User: Here is a plant deoxyhypusine hydroxylase, the target: MGSLDAATTTESGSNIEQFLGDRLLDRTLPISERFRALFSLRNLKGSAPRNALIHAIRDSSNLLAHEAAFALGQMQDYEAIPALAAVLNDLSLHPIVRHEAAEALGAIGLESSVPLLKNSLL
And the starting nanobody: QVQLVESGGGLVQAGGSLRLSCAASGRTFDSYDMAWFRQAPGKEREFVAAVLWNGKTYYADSVKGRFTISRDNAKNTVFLQMNSLKPEDTAVYYCAAGYPYYSPSNPDEWKYWGQGTQVTVSS

The two are predicted to dock like this:
Amino acid sequence: MGSLDAATTTESGSNIEQFLGDRLLDRTLPISERFRALFSLRNLKGSAPRNALIHAIRDSSNLLAHEAAFALGQMQDYEAIPALAAVLNDLSLHPIVRHEAAEALGAIGLESSVPLLKNSLL
Amino acid sequence: QVQLVESGGGLVQAGGSLRLSCAASGRTFDSYDMAWFRQAPGKEREFVAAVLWNGKTYYADSVKGRFTISRDNAKNTVFLQMNSLKPEDTAVYYCAAGYPYYSPSNPDEWKYWGQGTQVTVSS
Repeated sequence: MGSLDAATTTESGSNIEQFLGDRLLDRTLPISERFRALFSLRNLKGSAPRNALIHAIRDSSNLLAHEAAFALGQMQDYEAIPALAAVLNDLSLHPIVRHEAAEALGAIGLESSVPLLKNSLL
Repeated sequence: QVQLVESGGGLVQAGGSLRLSCAASGRTFDSYDMAWFRQAPGKEREFVAAVLWNGKTYYADSVKGRFTISRDNAKNTVFLQMNSLKPEDTAVYYCAAGYPYYSPSNPDEWKYWGQGTQVTVSS
């Protein structure tokens, strides 16, 4: 019993972020469980949390999608910029989601520009 | 943005095998979903296979069991292994990248495309 669990845990032990991403993107879960996964992911760093949130931006729930875009802006992950730009330019997406993608791009861009902005104020 | 360059196309006899490669340029390859589409003369571009950012795969019914899509994030490359090729597989094969959510088989959900590589299967 425990040896099977240990072998499975060893392979998946580096994948807590993948587990949370799978819950976020699982449309069969209650929306509250999906939001819990979203809020957990936004407090993490790395490609797995970023990539899960990037895919959640296109969710059929406009509120979940909006929160995913907002979370990417708060995480300050520069690698999210191409995906947020794609959302902003996708006219098939709901305007509230596209607006939040623009806000997230601004938030990431402002943090990327902080050294330059500090220098210009001096 | 991402640029995609396909290679590995050519002429092959029916029953043969061919491996297509698609090299992606740019950062963040690991965040993209990747796909292969194909277009035969006089036909609309059709879905072949996709591999999502998380490794999940999807196949058109016409290629299941014969084609295998895979990705190597360290090399920024997606592959299509095509076995048991049929004359009906003759087409230009296109690599695509994007973030499809509703339907990976819908070409409109894919934002970036390669130039295509010709695959010709002779009987």
Where does it sit?

Advisor: On a mostly helical target surface around His55, running from Leu25 and loop residue Arg27 to Glu79 and Ala83. Numbering is sequential along each chain, without an antibody scheme. All structures and outcomes here are model predictions, unverified by experiment.

User: After p.Tyr101Ser in the binder's CDR3, does binding go down?

Advisor: No, predicted binding stays level. Tyrosine hydrogen-bonds to target Arg27 and Asp59. Serine loses Asp59 but bonds to Arg27 through its backbone and still lies against target Arg58, so the ring seems dispensable. The start remains the best design so far.

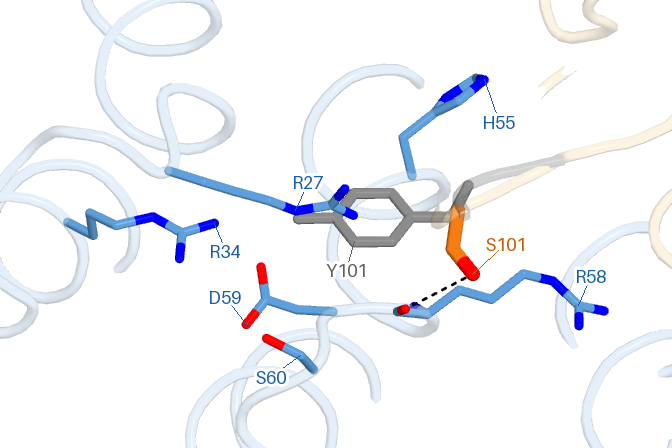
p.Tyr101Ser near target Arg27, Arg58 and Asp59, with the old side chain gray, the new orange and target residues blue. Dashes in these pictures mark polar contacts in a single prediction; the discussion ignores those that don't recur across predictions.

User: Does p.Asn106Asp reduce affinity?

Advisor: No, predicted affinity is steady. Neither side chain holds a target contact from this CDR3 position. Small contact gains elsewhere bring no clear benefit, and the edit is dropped.

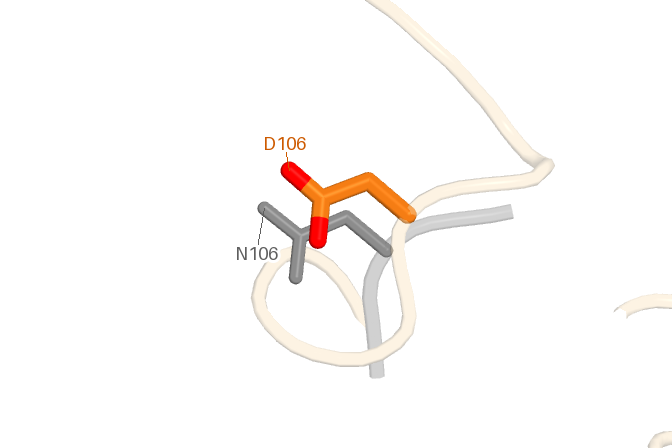
p.Asn106Asp, with no target residue near enough to draw.

User: Is p.Tyr99Gln + p.Tyr101Glu favourable?

Advisor: No, it is predicted to be very unfavourable. The model cannot place the binder reliably. Tyr99 normally covers target Ile54, His55 and Ala83, so losing its ring may matter, but the two edits cannot be separated.

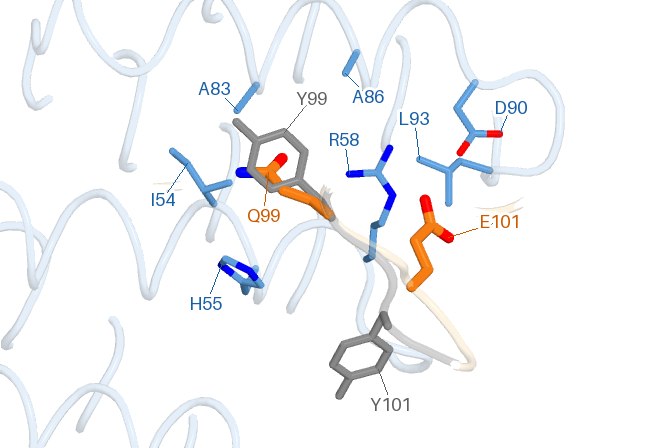
p.Tyr99Gln + p.Tyr101Glu overlaid on the earlier pose, near target Ile54, His55, Arg58 and Ala83.

User: Does binding fall after p.Asp33Phe + p.Tyr102Phe?

Advisor: Yes, predicted binding falls sharply, and the placement becomes uncertain. Asp33 in CDR1 hydrogen-bonds to target His55, which phenylalanine cannot do, while Tyr102 only grazes the target. That makes position 33 the likelier cause, though unproven.

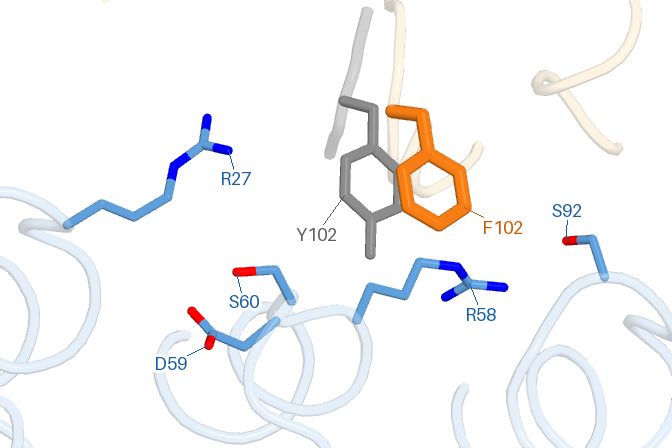
p.Tyr102Phe overlaid on the earlier pose, near target Arg27, Arg58, Asp59 and Ser60.

User: Does p.Asp30Ala lower affinity?

Advisor: Yes, expected affinity drops greatly, with no dependable pose. Asp30 in CDR1 forms a salt bridge with target Arg50 and a backbone hydrogen bond to Asn51. Alanine removes the charge, suggesting that the bridge is an anchor.

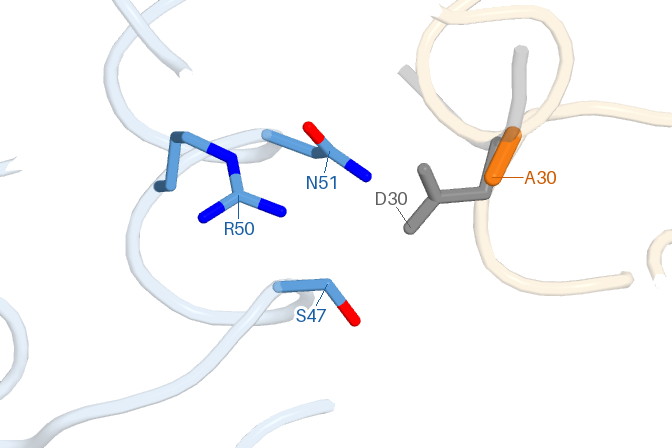
p.Asp30Ala near target Ser47, Arg50 and Asn51.

User: Would p.Thr28Leu help binding?

Advisor: No, the prediction is unfavourable. Threonine in CDR1 rests against target Glu79, and leucine reaches Pro82 as well. The extra contact does not pay, perhaps because bulk fits poorly here.

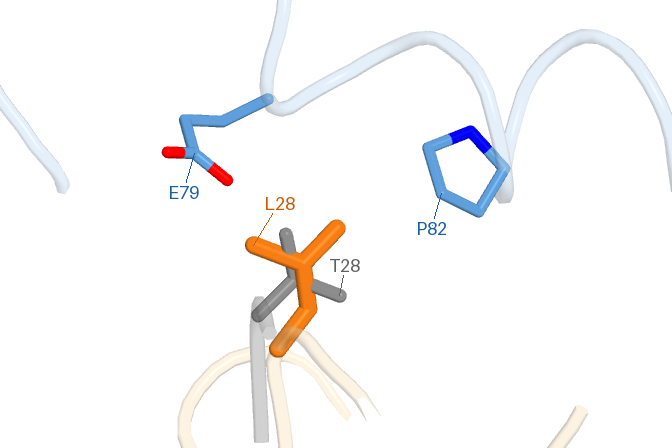
p.Thr28Leu beside target Glu79 and Pro82.

User: And after p.Thr28Lys, does binding decline?

Advisor: Yes, steeply in the model, which finds no convincing arrangement. Lysine could in principle pair with target Glu79, but its length may outweigh that attraction.

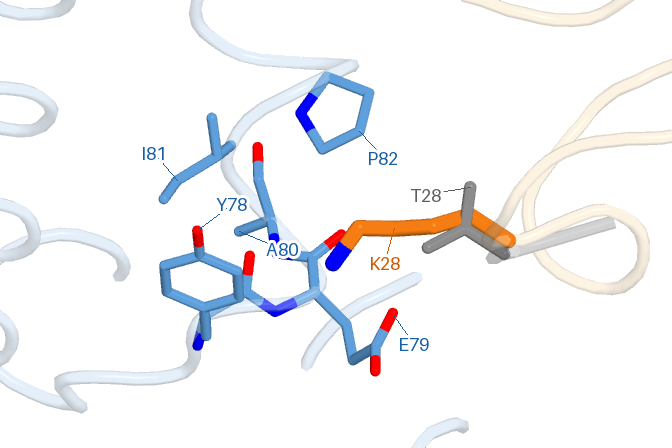
p.Thr28Lys overlaid on the earlier pose, near target Tyr78, Glu79 and Pro82.

User: Does p.Trp53Leu + p.Tyr102Gln cost affinity?

Advisor: Yes, predicted affinity falls heavily and the pose is unresolved. Trp53 in CDR2 spreads over target Leu25, Asn51, Ala52 and His55, hydrogen-bonding to the histidine. Leucine is smaller and lacks that donor, a plausible cause, although Tyr102 changes too.

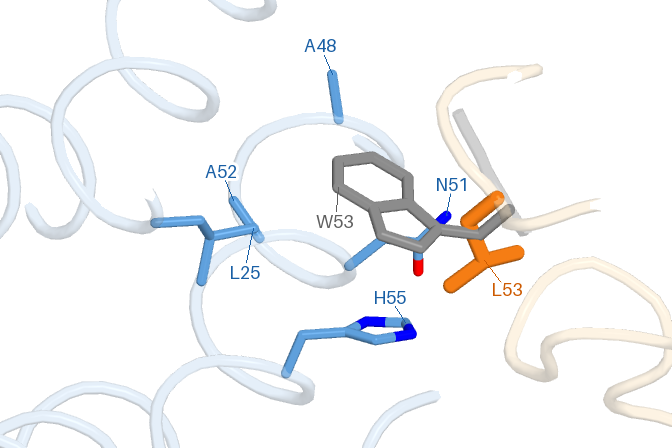
p.Trp53Leu overlaid on the earlier pose, near target Leu25, Asn51, Ala52 and His55.

User: Is p.Tyr101Phe a good change?

Advisor: No, it is predicted to be unfavourable, with an uncertain pose. It removes the hydroxyl from a residue that hydrogen-bonds to target Arg27 and Asp59. Since serine is tolerated, the trouble may be a wholly nonpolar ring among charged neighbours.

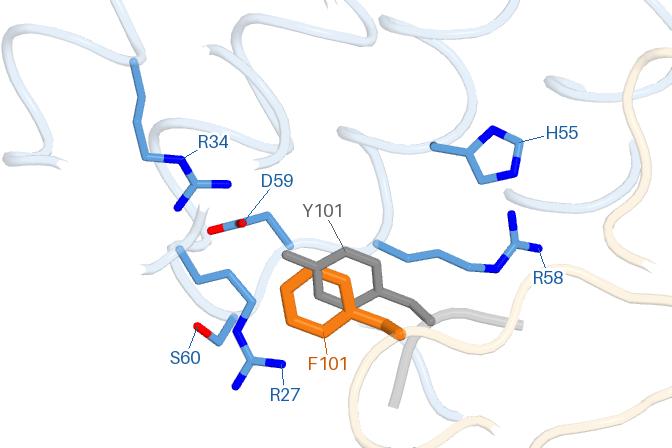
p.Tyr101Phe near target Arg27, Arg58 and Asp59.

User: After p.Lys56Arg, does binding go down?

Advisor: Yes, predicted binding goes down. Lysine in CDR2 only brushes target Asp22, whereas arginine forms a salt bridge with it, so the contacts do not explain the loss. The start is still the best design so far.

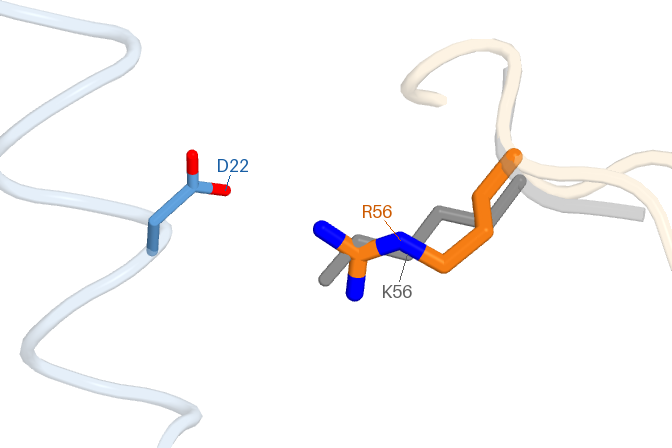
p.Lys56Arg beside target Asp22.

User: Does p.Thr28Ala reduce affinity?

Advisor: No, predicted affinity increases. Alanine gives up threonine's packing on target Glu79 and just skims it and Pro82. The binder shifts, and its Trp53 loses contact with target Ala52. Given the leucine and lysine results, a small residue probably lets the binder settle better. This becomes the best design so far.

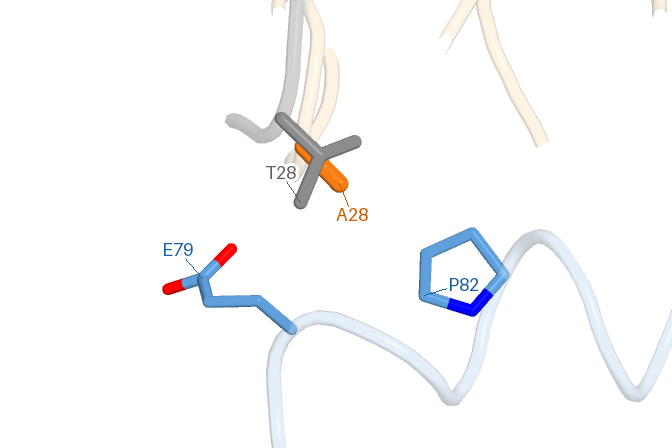
p.Thr28Ala beside target Glu79 and Pro82.

User: On that design, is p.Tyr99Arg + p.Tyr101Glu favourable?

Advisor: No, the model finds it strongly unfavourable and gives no reliable placement. Tyr99 now also contacts target Arg58, which might repel an arginine. Glu101 could equally clash with the charge of target Asp59, so neither edit can be singled out.

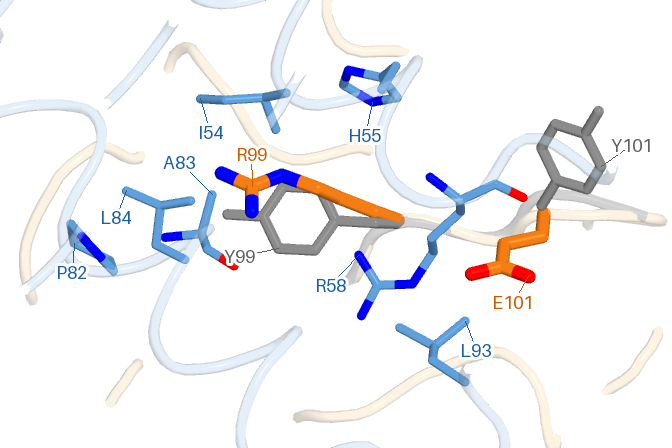
p.Tyr99Arg + p.Tyr101Glu overlaid on the earlier pose, near target Ile54, His55, Arg58 and Ala83.

User: Does binding drop after p.Tyr101Ser + p.Tyr102Glu?

Advisor: No, it is predicted to rise. Ser101 trades tyrosine's wider contacts for a backbone bond to target Arg27 and packing on Arg58. Glu102 turns a glancing contact with that Arg27 into a salt bridge, and binder Trp53 regains target Ala52. Serine alone is neutral in the starting design, which hints at glutamate or the combination. Both edits join Ala28 in the best design so far.

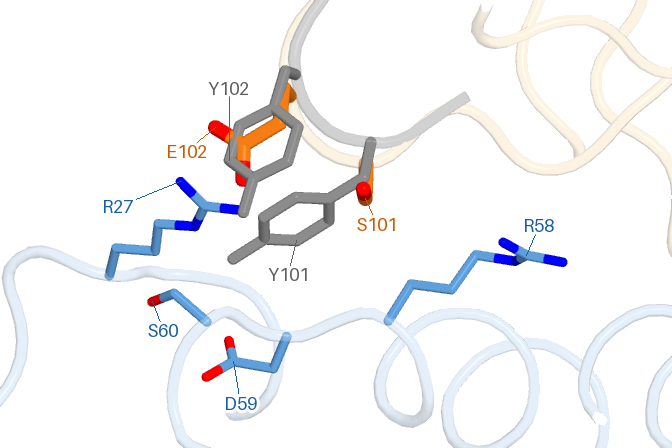
p.Tyr101Ser + p.Tyr102Glu near target Arg27, Arg58, Asp59 and Ser60.

User: Does p.Tyr99Gly weaken affinity?

Advisor: Yes, predicted affinity collapses, and no clear pose emerges. This lone edit removes the ring covering target Ile54, His55, Arg58 and Ala83. That packing appears essential, though glycine may also loosen the loop.

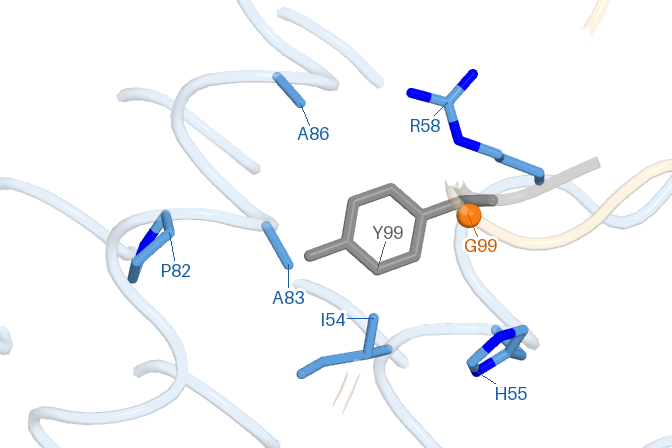
p.Tyr99Gly overlaid on the earlier pose, near target Ile54, His55, Arg58 and Ala83.

User: Is p.Arg27Tyr, in the binder's CDR1, beneficial?

Advisor: No, it is computed to be unfavourable. Arginine lies against target Tyr78, while tyrosine moves to Pro82 and Leu116. Losing a positive charge near target Glu79 may be the cost.

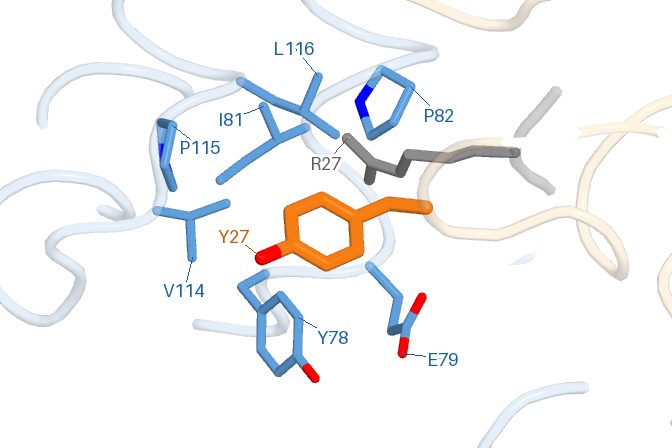
Binder p.Arg27Tyr near target Tyr78, Glu79, Pro82 and Leu116.

User: After p.Pro100Ile, does binding decrease?

Advisor: No, predicted binding rises greatly. Proline has no lasting target contact, and isoleucine only grazes target His55. However, neighbouring Tyr99 gains a hydrogen bond to the backbone of target Ala83, so removing proline's constraint may let CDR3 seat better. The edit is carried into the best design so far.

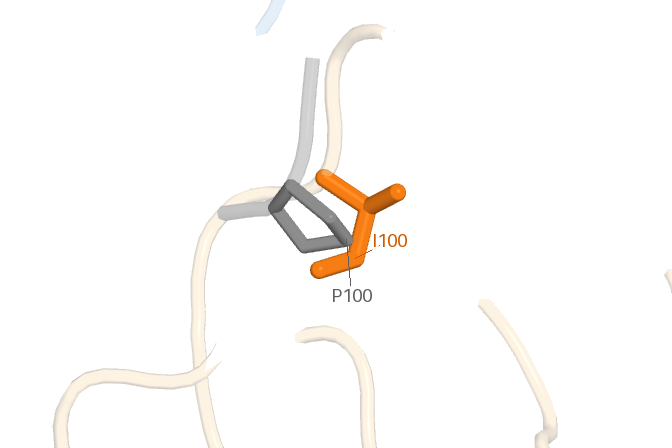
p.Pro100Ile, with no target residue close enough to show.

User: Does p.Asp33Asn reduce affinity?

Advisor: Yes, expected affinity drops sharply. Aspartate hydrogen-bonds to target His55 and presses against it, while asparagine hardly reaches it. Binder Ser31 gains a backbone bond to His55, but Tyr99 loses its bond to target Ala83. The two side chains are similar in size, so the carboxylate seems to matter.

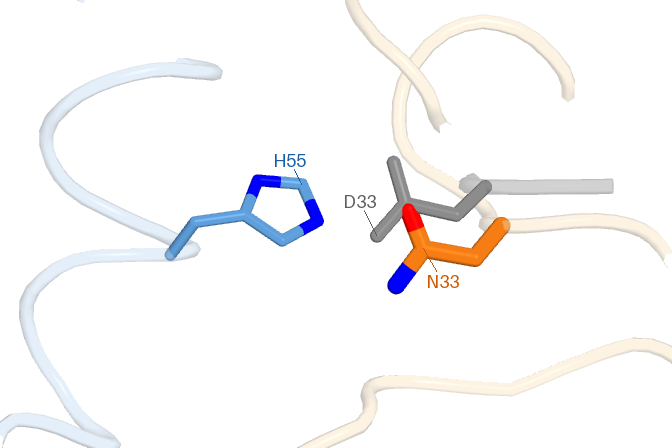
p.Asp33Asn beside target His55.

User: Which design is best overall?

Advisor: The one with p.Thr28Ala + p.Pro100Ile + p.Tyr101Ser + p.Tyr102Glu, predicted to bind far better than the start, with a confidently modelled interface.
Its sequence: QVQLVESGGGLVQAGGSLRLSCAASGRAFDSYDMAWFRQAPGKEREFVAAVLWNGKTYYADSVKGRFTISRDNAKNTVFLQMNSLKPEDTAVYYCAAGYISESPSNPDEWKYWGQGTQVTVSS

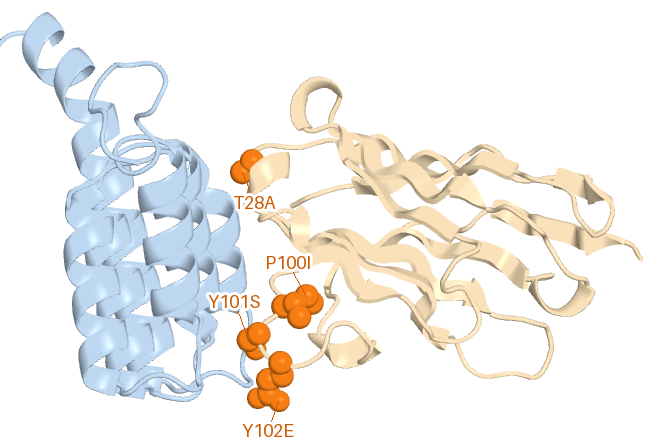
The final complex, with the target pale blue, the binder pale orange and side chains that differ from the start as orange spheres.

User: So what does this target want from a binder?

Advisor: The predictions favour carboxylates at binder positions 30 and 33, facing target Arg50 and His55. They favour aromatic packing around that histidine, from Tyr99 on the Ile54 and Ala83 side and probably Trp53 on the Leu25 side. Binder Arg27 is worth keeping, and pairs with target Glu79 in the final model.

They also favour a small residue at binder position 28, isoleucine over proline at 100, and serine at 101 with glutamate at 102, although that glutamate's salt bridge is not evident in the final model. They argue against neutralising either aspartate, stripping the ring from 99, lengthening 28 or placing phenylalanine at 101. An added contact alone, as with Leu28 or Arg56, does not ensure better predicted binding.